A tryptophan on a beta strand is the most distinctive residue of this site on the DUF6314 domain-containing protein. Around it lies a largely hydrophobic surface, bordered by loops rich in proline and aspartate.

Target sequence: MLGPSQAGSTTAGKWAVERQLHDRSAGTRGTFTGVVLFTPTGDDGIILREEGTMRWPTFTGPASREYLLRAADRPDALDVFFADGRPFHRMSFTPQANLDQHWCDPDTYRVAYTCEGPDAFSYTWDVSGPRKDLLLSSVLTRHG

The binder was a nanobody (VHH) that started as: EVQLVESGGGLVQAGGSLRLSCVASGITLNFLAQAWYRQPPGNERDWVATIFLVLTKYADSVKGRFTVSRDNAKNTLYLQMNSLEPEDTATYYCWDGLANIWGQGTLVTVSS

Modelled complex:
């Protein structure tokens, strides 16, 4: 966990996240609240790390995730990878290109990214598969 | 009105440095992609550098010599150009990815 830091020294890469989760197969809803940190890796990459608290009707506990982001072959997009390096989806906020679909056997992810303002963006991950029917809706707001 | 305005171009000797600025008005430069491009005389516009979130990426021809940065408080994108070479002579343009708009350009001339 980051301790109190200088305001402004980490704000470009530090964001608060509020996420709603809807497990449509189970008919339950959850939330995730926490922090997302974007850290450059030197060579045209970023580590996206999120940490926070997951809340479901029957469970509350810490949760964390890590993804890798790399510059795409277009300047208005980043390619997203799972932490183990497997490809995931493309992140773009340009209105003609802000949607993507990714097959991650046996599931399909449909993602959409939206700029909500200079210090905020949102996205949805709509996940469907043989044992999943899950909608994640996230709003990120930059610290500082 | 939505505008990007570049400044800081000029004549400089090889080996020298310049800092270009791109001030936005009517839009707020934010975490999204912005880039610098350049158009050498008689040639097509070439990509130079991109900033997106905390990521910076550079064309091979400028890597190690140029640095892109963004000051959100001043609504300004910068390109610091060091160790300039005559091949860097071009009109430099800034670009905002969300609005898909270009500035009018600023001319950099690098003499031998």
């Amino acid at each position: 966990m980051l301790g109190p830091s200088q305001a402004g020294s980490t704000t470009a890469g530090k964001w608060a996240v509020e996420r709603q989760l809807h497990d449509r197969s189970a008919g339950t809803r959850g939330t995730f609240t926490g922090v997302v940190l974007f850290t450059p890796t030197g060579d045209d990459g970023i580590i996206l790390r999120e940490e926070g608290t997951m809340r479901w009707p029957t469970f509350t506990g810490p949760a964390s995730r890590e993804y890798l982001l790399r510059a795409a072959d277009r300047p208005d997009a980043l390619d997203v990878f799972f932490a183990d390096g497997r490809p995931f989806h493309r992140m773009s906020f340009t209105p003609q290109a802000n949607l993507d679909q990714h097959w991650c056997d046996p599931d399909t992810y449909r993602v959409a990214y939206t700029c909500e303002g200079p210090d905020a963006f949102s996205y949805t991950w709509d996940v469907s598969g043989p044992r999943k029917d899950l909608l994640l809706s996230s709003v990120l707001t930059r610290h500082g | 009105e939505v505008q990007l305005v570049e400044s800081g171009g000029g004549l400089v000797q090889a080996g020298g440095s310049l800092r270009l600025s791109c001030v936005a008005s009517g839009i707020t430069l934010n975490f999204l992609a912005q880039a610098w491009y350049r158009q050498p005389p008689g040639n097509e516009r070439d990509w130079v550098a991109t900033i997106f979130l905390v990521l910076t990426k550079y064309a091979d021809s400028v890597k190690g010599r140029f640095t892109v940065s963004r000051d959100n408080a001043k609504n300004t994108l910068y390109l610091q150009m060091n160790s300039l070479e005559p091949e860097d002579t071009a009109t430099y343009y800034c670009w905002d990815g969300l609005a898909n708009i270009w500035g009018q350009g600023t001319l950099v001339t690098v003499s031998s």

Numbering runs sequentially along each chain, with no antibody scheme. Every structure and binding change here was computed, and none was observed experimentally. Replacements were always in the binder, and the residues they touched were the target's.

## Variant 1: positions 97 and 98

Two CDR3 replacements came together, glycine 97 to histidine and leucine 98 to valine. Gly97 had only grazed target Thr94, while Leu98 rested on Cys115. The pair was predicted to be helpful and became the running best.

The binder repositioned, with His97 meeting target Asp76 and hydrogen bonding to Thr94, while Val98 held no lasting contact. Binder Leu53 also reached target Trp15. These gains may have helped, but neither replacement could be credited alone.

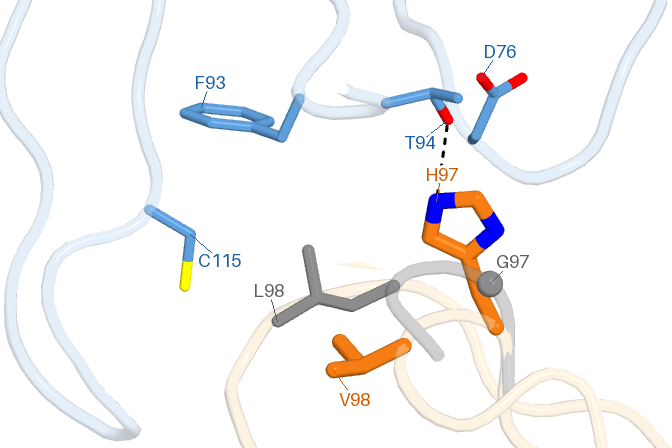
Glycine 97 to histidine and leucine 98 to valine near Asp76, Thr94 and Cys115, with old side chains gray, new ones orange and target residues blue. Only one of the repeated predictions is pictured each time, with dashes for its possible hydrogen bonds; the text goes by what most predictions agree on, which may be fewer bonds.

## Variant 2: positions 30 and 52

Next were asparagine 30 to serine in CDR1 and phenylalanine 52 to tyrosine in CDR2. Asn30 had touched target Pro118, and Phe52 lay against Pro75, Asp76, Ala77, Leu78 and Phe93. This variant ranked far lower.

In the altered pose, Ser30 lost hold of the target and Tyr52 kept only Leu78 and Phe93. The added hydroxyl may have suited that largely nonpolar patch poorly.

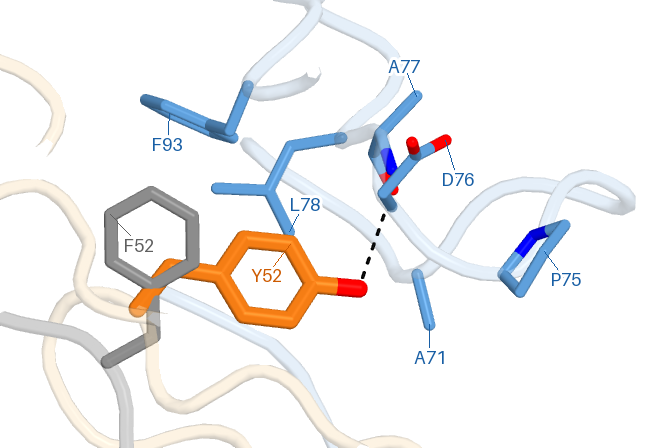
Phenylalanine 52 to tyrosine beside target Pro75, Asp76, Ala77, Leu78 and Phe93.

## Variant 3: positions 30 and 53

Asparagine 30 to tyrosine was paired with leucine 53 to isoleucine. Asn30 had sat by target Pro118, and Leu53, in CDR2, against Trp15, Phe38 and Ile46. Together they were predicted to destabilize the complex severely.

The binder could not be placed reliably, so contacts offered no explanation.

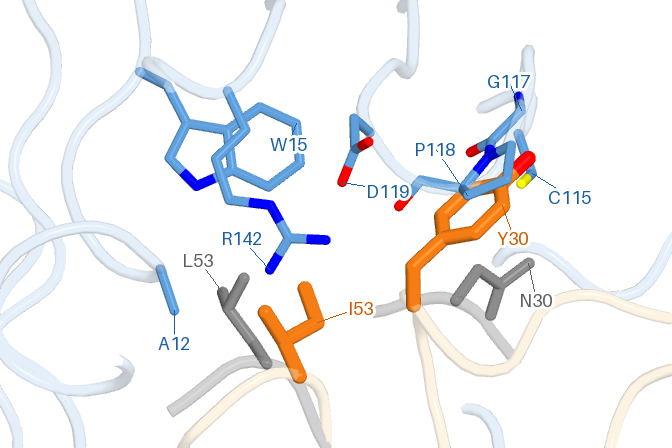
Leucine 53 to isoleucine and asparagine 30 to tyrosine, overlaid on the earlier pose near target Trp15 and Pro118.

## Variant 4: position 53

Here leucine 53 to isoleucine stood alone, at the contact with target Trp15, Phe38 and Ile46. It was predicted to be very harmful.

Ile53 kept Phe38 and Ile46 but lost Trp15, and the binder moved, taking its Phe31 off target Phe93 and Cys115. Isoleucine branches closer to the backbone than leucine, which plausibly forced a rearrangement that this particular sequence accommodated badly.

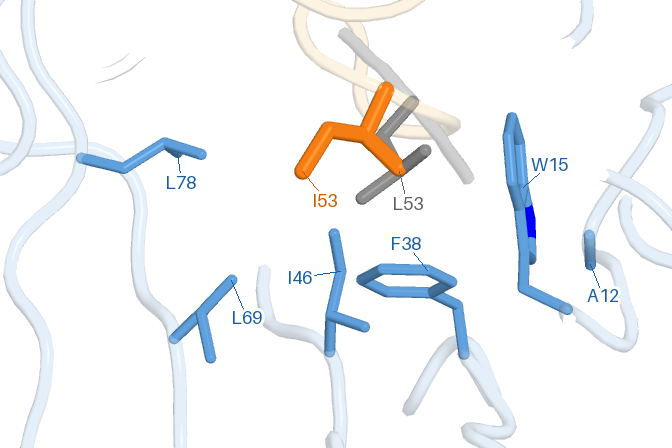
Leucine 53 to isoleucine among target Trp15, Phe38 and Ile46.

## Variant 5: position 31

Phenylalanine 31 to leucine removed a CDR1 ring that had touched target Trp15, Phe93, Cys115 and Phe121. The variant ranked well below the running best.

Leu31 met Trp15 and Arg142 as the binder resettled. Leucine is also hydrophobic, so the likely shortfall was the size and flat face of the ring.

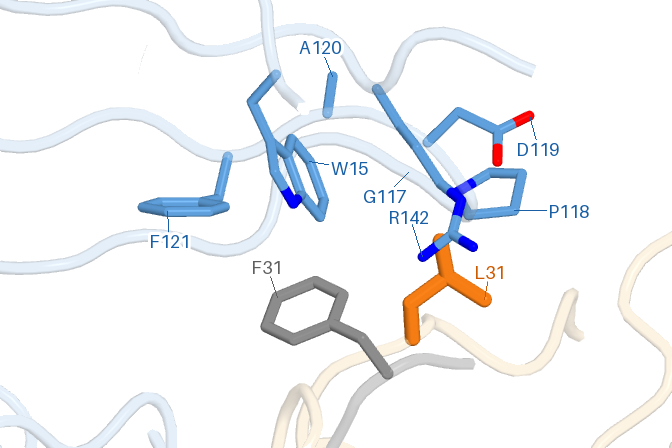
Phenylalanine 31 to leucine near target Trp15, Phe121 and Arg142.

## Variant 6: positions 95 and 97

Tryptophan 95 to lysine and histidine 97 to lysine added positive charge to CDR3. Trp95 had leaned on target Pro75, while His97 touched Asp76 and hydrogen bonded to Thr94. The combination was predicted to be highly harmful.

No dependable binding geometry emerged. Any attraction to target Asp76 apparently failed to make up for the lost rings.

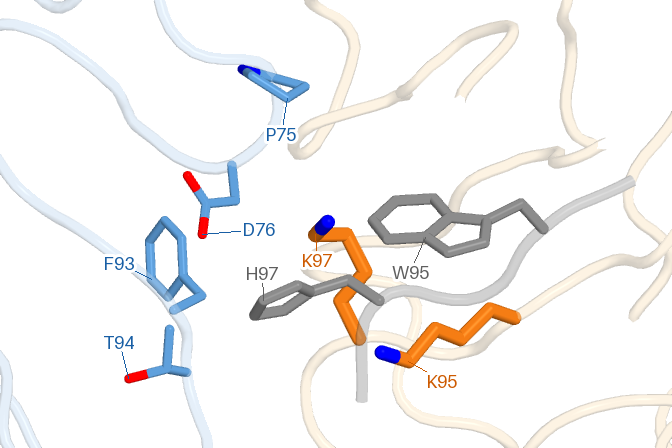
Tryptophan 95 to lysine and histidine 97 to lysine by target Pro75, Asp76 and Thr94.

## Variant 7: positions 32 and 95

This variant combined leucine 32 to tyrosine with tryptophan 95 to isoleucine. Leu32, in CDR1, had contacted target Phe93 and Cys115, and Trp95 had contacted Pro75. It ranked lower.

Tyr32 retained only Cys115, and Ile95 made no consistent contact. Binder Ala33 and Phe52 also left target Pro75, so poorer coverage of that proline may have contributed.

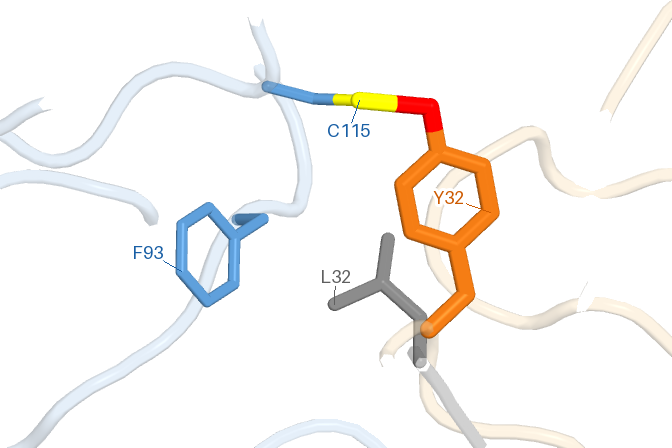
Leucine 32 to tyrosine next to target Phe93 and Cys115.

## Variant 8: positions 31 and 33

Phenylalanine 31 to serine came with alanine 33 to methionine. Phe31 had nestled among target Trp15, Phe93, Cys115 and Phe121, and Ala33 had touched Pro75. The replacements were predicted to destabilize the complex greatly.

The modelled placement was uncertain. Since even leucine had fared badly at 31, small, polar serine was the natural suspect, though methionine could have added crowding.

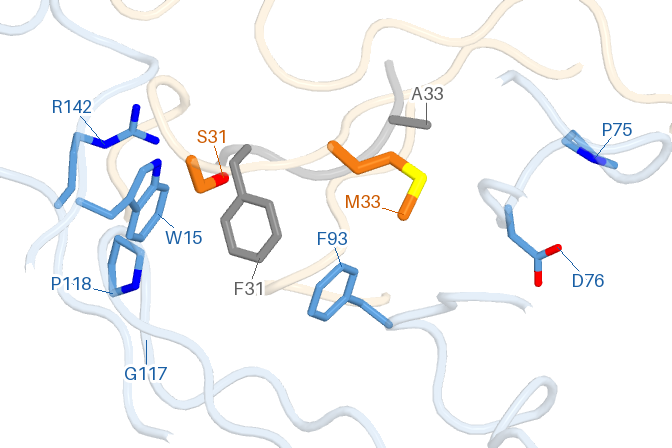
Phenylalanine 31 to serine and alanine 33 to methionine near target Trp15, Pro75 and Phe93.

## Variant 9: positions 55 and 56

In CDR2, leucine 55 to proline accompanied threonine 56 to leucine. Leu55 had covered target Asp44, Gly45, Ile46 and Ala71, whereas Thr56 merely brushed Asp44. The result ranked much lower.

There was no trustworthy pose to inspect. Proline restricts the backbone and lacks leucine's reach, so it may have distorted the loop.

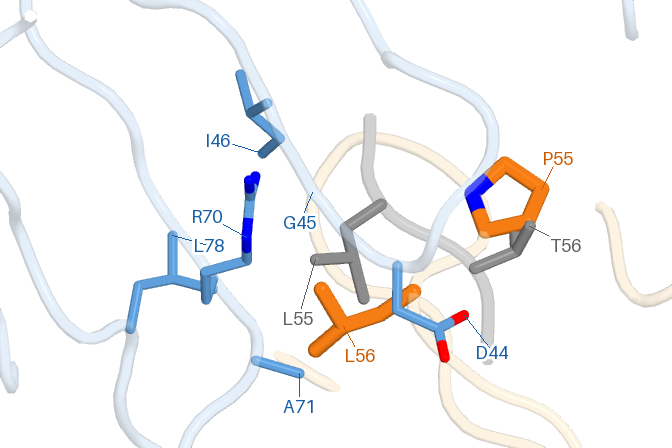
Leucine 55 to proline and threonine 56 to leucine, overlaid on the earlier pose by target Asp44, Ile46 and Ala71.

## Variant 10: positions 52 and 53

Phenylalanine 52 to tyrosine returned, now with leucine 53 to methionine. Phe52 had spanned target Pro75 through Leu78 plus Phe93, and Leu53 had met Trp15, Phe38 and Ile46. This pairing was predicted to be strongly harmful.

The binder's position was unresolved. Tyr52 had now featured in two large drops, which cast suspicion on it without clearing methionine.

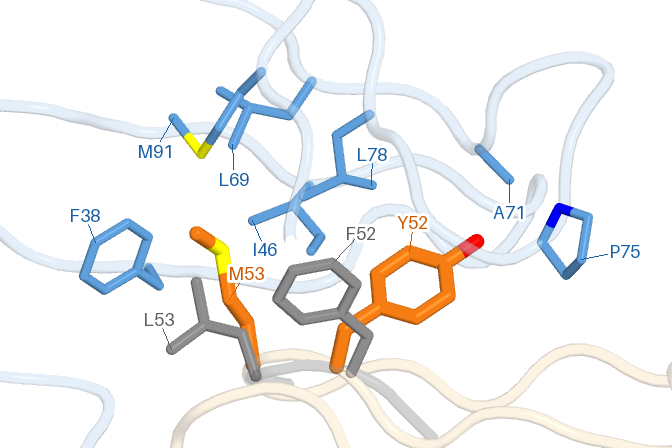
Phenylalanine 52 to tyrosine and leucine 53 to methionine near target Phe38, Ile46, Pro75 and Leu78.

## Variant 11: positions 30 and 52

Asparagine 30 to threonine, at the contact with target Pro118, was joined by phenylalanine 52 to isoleucine, at the contact with Pro75 through Leu78 and Phe93. The variant ranked below the running best.

Thr30 stayed on Pro118. Ile52 held Asp76, Ala77 and Leu78 but lost Pro75 and Phe93, perhaps because it was too short to span the patch.

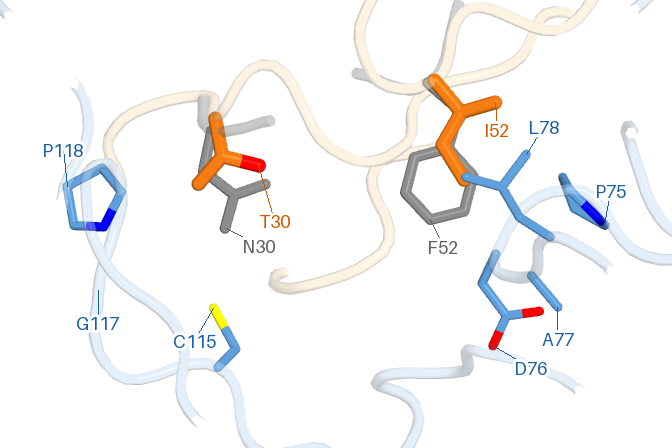
Phenylalanine 52 to isoleucine and asparagine 30 to threonine by target Asp76, Leu78 and Pro118.

## Variant 12: positions 30 and 54

Asparagine 30 to tyrosine was tried with valine 54 to proline. Asn30 had bordered target Pro118, and Val54, in CDR2, had rested on Phe38, Pro40 and Ile46. They were predicted to destabilize the complex substantially.

With no credible pose, the cause stayed open. Excess bulk at 30 and a constrained backbone at 54 were both possible.

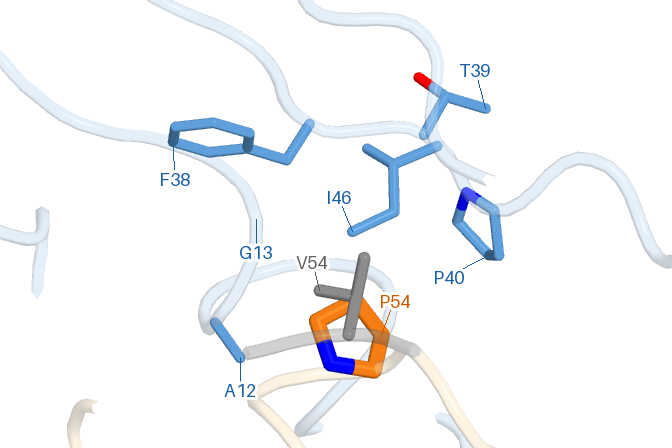
Valine 54 to proline, overlaid on the earlier pose near target Phe38, Pro40 and Ile46.

## Variant 13: position 30

Asparagine 30 to serine was made by itself, beside target Pro118. It was predicted to stabilize the complex and was carried into the running best.

Ser30 still touched Pro118, and a backbone-to-backbone hydrogen bond appeared between binder Phe31 and that proline. The smaller side chain probably let CDR1 draw closer. This also pointed to Tyr52 as the liability in variant 2.

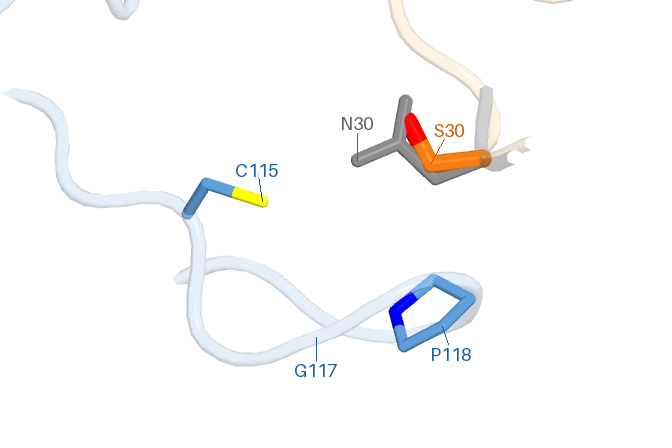
Asparagine 30 to serine beside target Cys115, Gly117 and Pro118.

## Variant 14: positions 34 and 53

Glutamine 34 to threonine was combined with leucine 53 to isoleucine. Gln34 had no regular target partner, while Leu53 touched Trp15, Phe38 and Ile46. The pair ranked far lower.

Thr34 remained out of contact, and Ile53 kept only Phe38. Binder Phe31 again slid off target Phe93 and Cys115, and binder Ser30 left target Pro118. The resemblance to variant 4 suggested that Ile53 drove the movement.

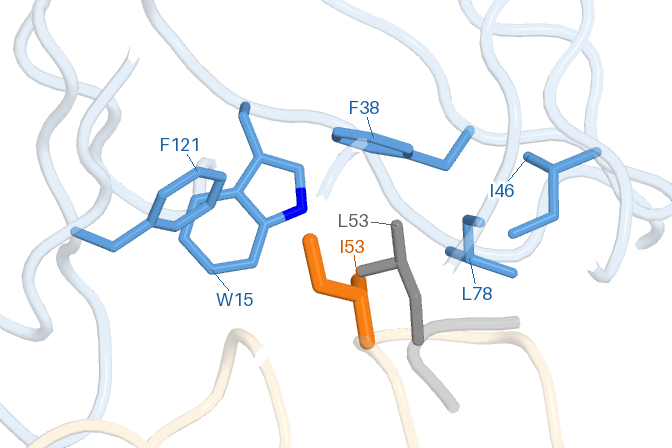
Leucine 53 to isoleucine with target Trp15, Phe38, Ile46 and Leu78.

## Variant 15: position 52

Phenylalanine 52 to leucine replaced a ring that now lay against target Asp76, Ala77, Leu78 and Phe93. The replacement was predicted to be very harmful.

Leu52 kept those same partners, so its own contacts did not explain the drop. The binder did move, with its Ser30 leaving target Pro118, which suggested that the ring helped set the overall orientation.

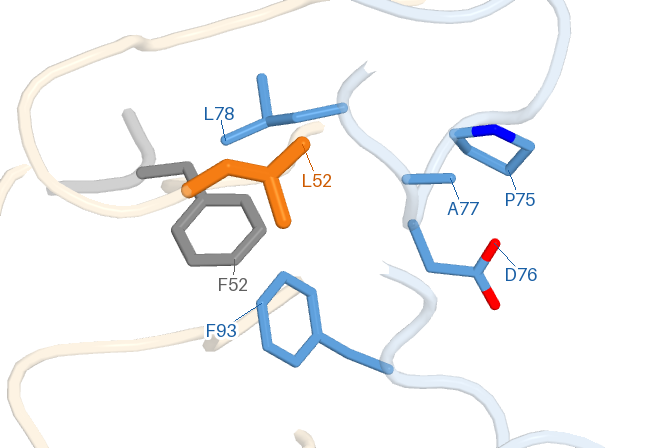
Phenylalanine 52 to leucine against target Asp76, Ala77, Leu78 and Phe93.

## Variant 16: positions 32 and 54

Leucine 32 to tyrosine and valine 54 to phenylalanine enlarged two side chains. Leu32 had touched target Phe93 and Cys115, and Val54 had touched Phe38, Pro40 and Ile46. A much lower ranking followed.

The binder found no convincing placement. Either ring may have been too bulky for its spot.

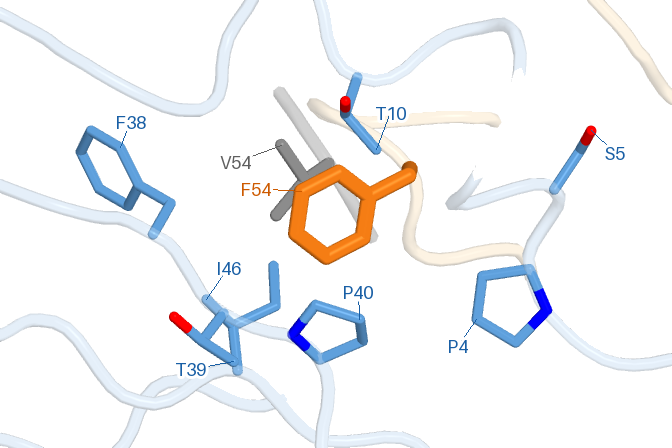
Valine 54 to phenylalanine near target Phe38, Thr39, Pro40 and Ile46.

## Variant 17: positions 50 and 52

Threonine 50 to phenylalanine and phenylalanine 52 to isoleucine moved a ring along CDR2. Thr50 had lacked a persistent contact, while Phe52 met target Asp76, Ala77, Leu78 and Phe93. The exchange was predicted to destabilize the complex.

Phe50 reached Arg74 and Pro75, and Ile52 lost Asp76 as the binder reoriented. A ring at 50 seemed unable to substitute for the one at 52.

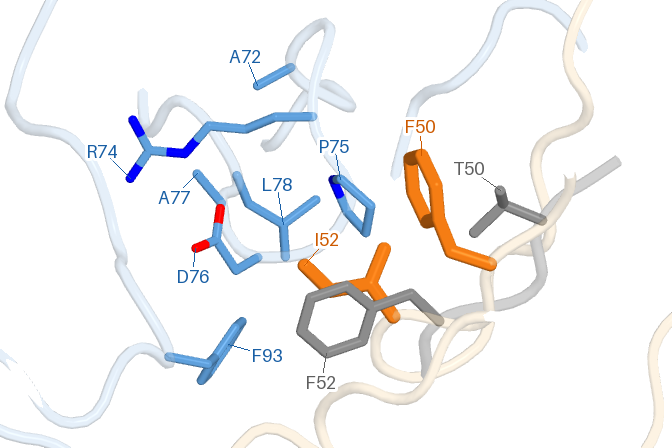
Threonine 50 to phenylalanine and phenylalanine 52 to isoleucine near target Arg74, Pro75, Leu78 and Phe93.

## Variant 18: positions 53 and 97

Leucine 53 to isoleucine came with histidine 97 to glycine, which restored the starting residue there. Leu53 had touched target Trp15, Phe38 and Ile46, and His97 had touched Asp76. This variant ranked higher and became the running best.

The binder settled differently, with Ile53 on target Phe38 and the Gly97 backbone hydrogen bonding to Thr94. Binder Phe31 traded target Phe93 and Cys115 for Ala12 and Arg142 and lost its hydrogen bond to Pro118, while binder Leu32 gained target Phe121.

Similar movements had accompanied large drops, so contacts alone did not explain the gain. Removing histidine may have made room for the pose that Ile53 encouraged, but the return to glycine was never tested alone.

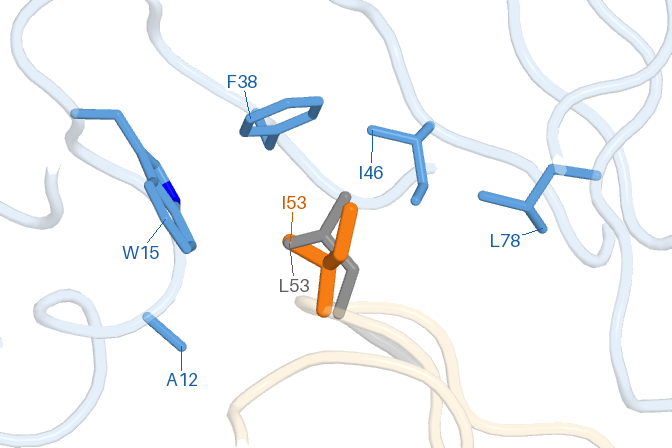
Leucine 53 to isoleucine near target Ala12, Trp15, Phe38 and Ile46.

## The overall best and what the target wants

Variant 18 was the overall best. It ranked far higher than the start, with a confidently predicted interface, and differed from it by Ser30, Ile53 and Val98.

Final sequence: EVQLVESGGGLVQAGGSLRLSCVASGITLSFLAQAWYRQPPGNERDWVATIFIVLTKYADSVKGRFTVSRDNAKNTLYLQMNSLEPEDTATYYCWDGVANIWGQGTLVTVSS

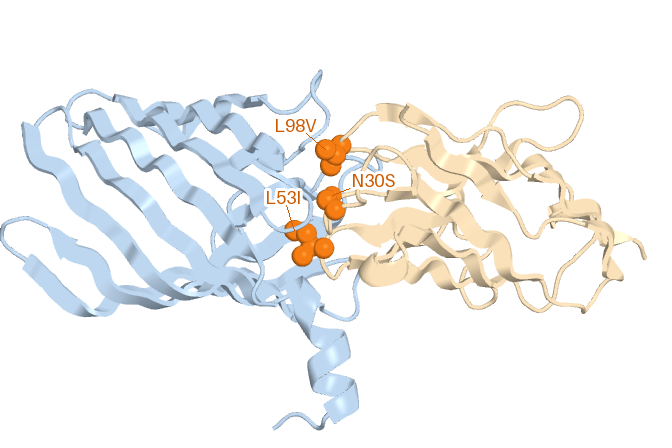
The whole final complex, with the target pale blue, the binder pale orange and side chains that differ from the start as orange spheres.

The predictions favored a hydrophobic binder face built around two phenylalanines: Phe31 against target Trp15, and Phe52 across target Asp76, Ala77, Leu78 and Phe93. Leucine was a poor substitute for either. Beside target Pro118, they preferred a small serine at binder position 30.

Aliphatic side chains filled in around these, with binder Leu32 on target Phe93, Cys115 and Phe121, and binder Val54 and Leu55 covering the area around target Ile46. Binder Trp95 lay over target Pro75. These residues were only replaced in pairs, so the case for keeping each was less direct.

Binder positions 53 and 97 appeared to be coupled, as Ile53 ranked higher only alongside Gly97 and far lower whenever His97 was present. The predictions also argued against tyrosine at 52 and, more tentatively, against prolines at 54 or 55, bulky rings at 30, 32 or 54, and lysines at 95 and 97.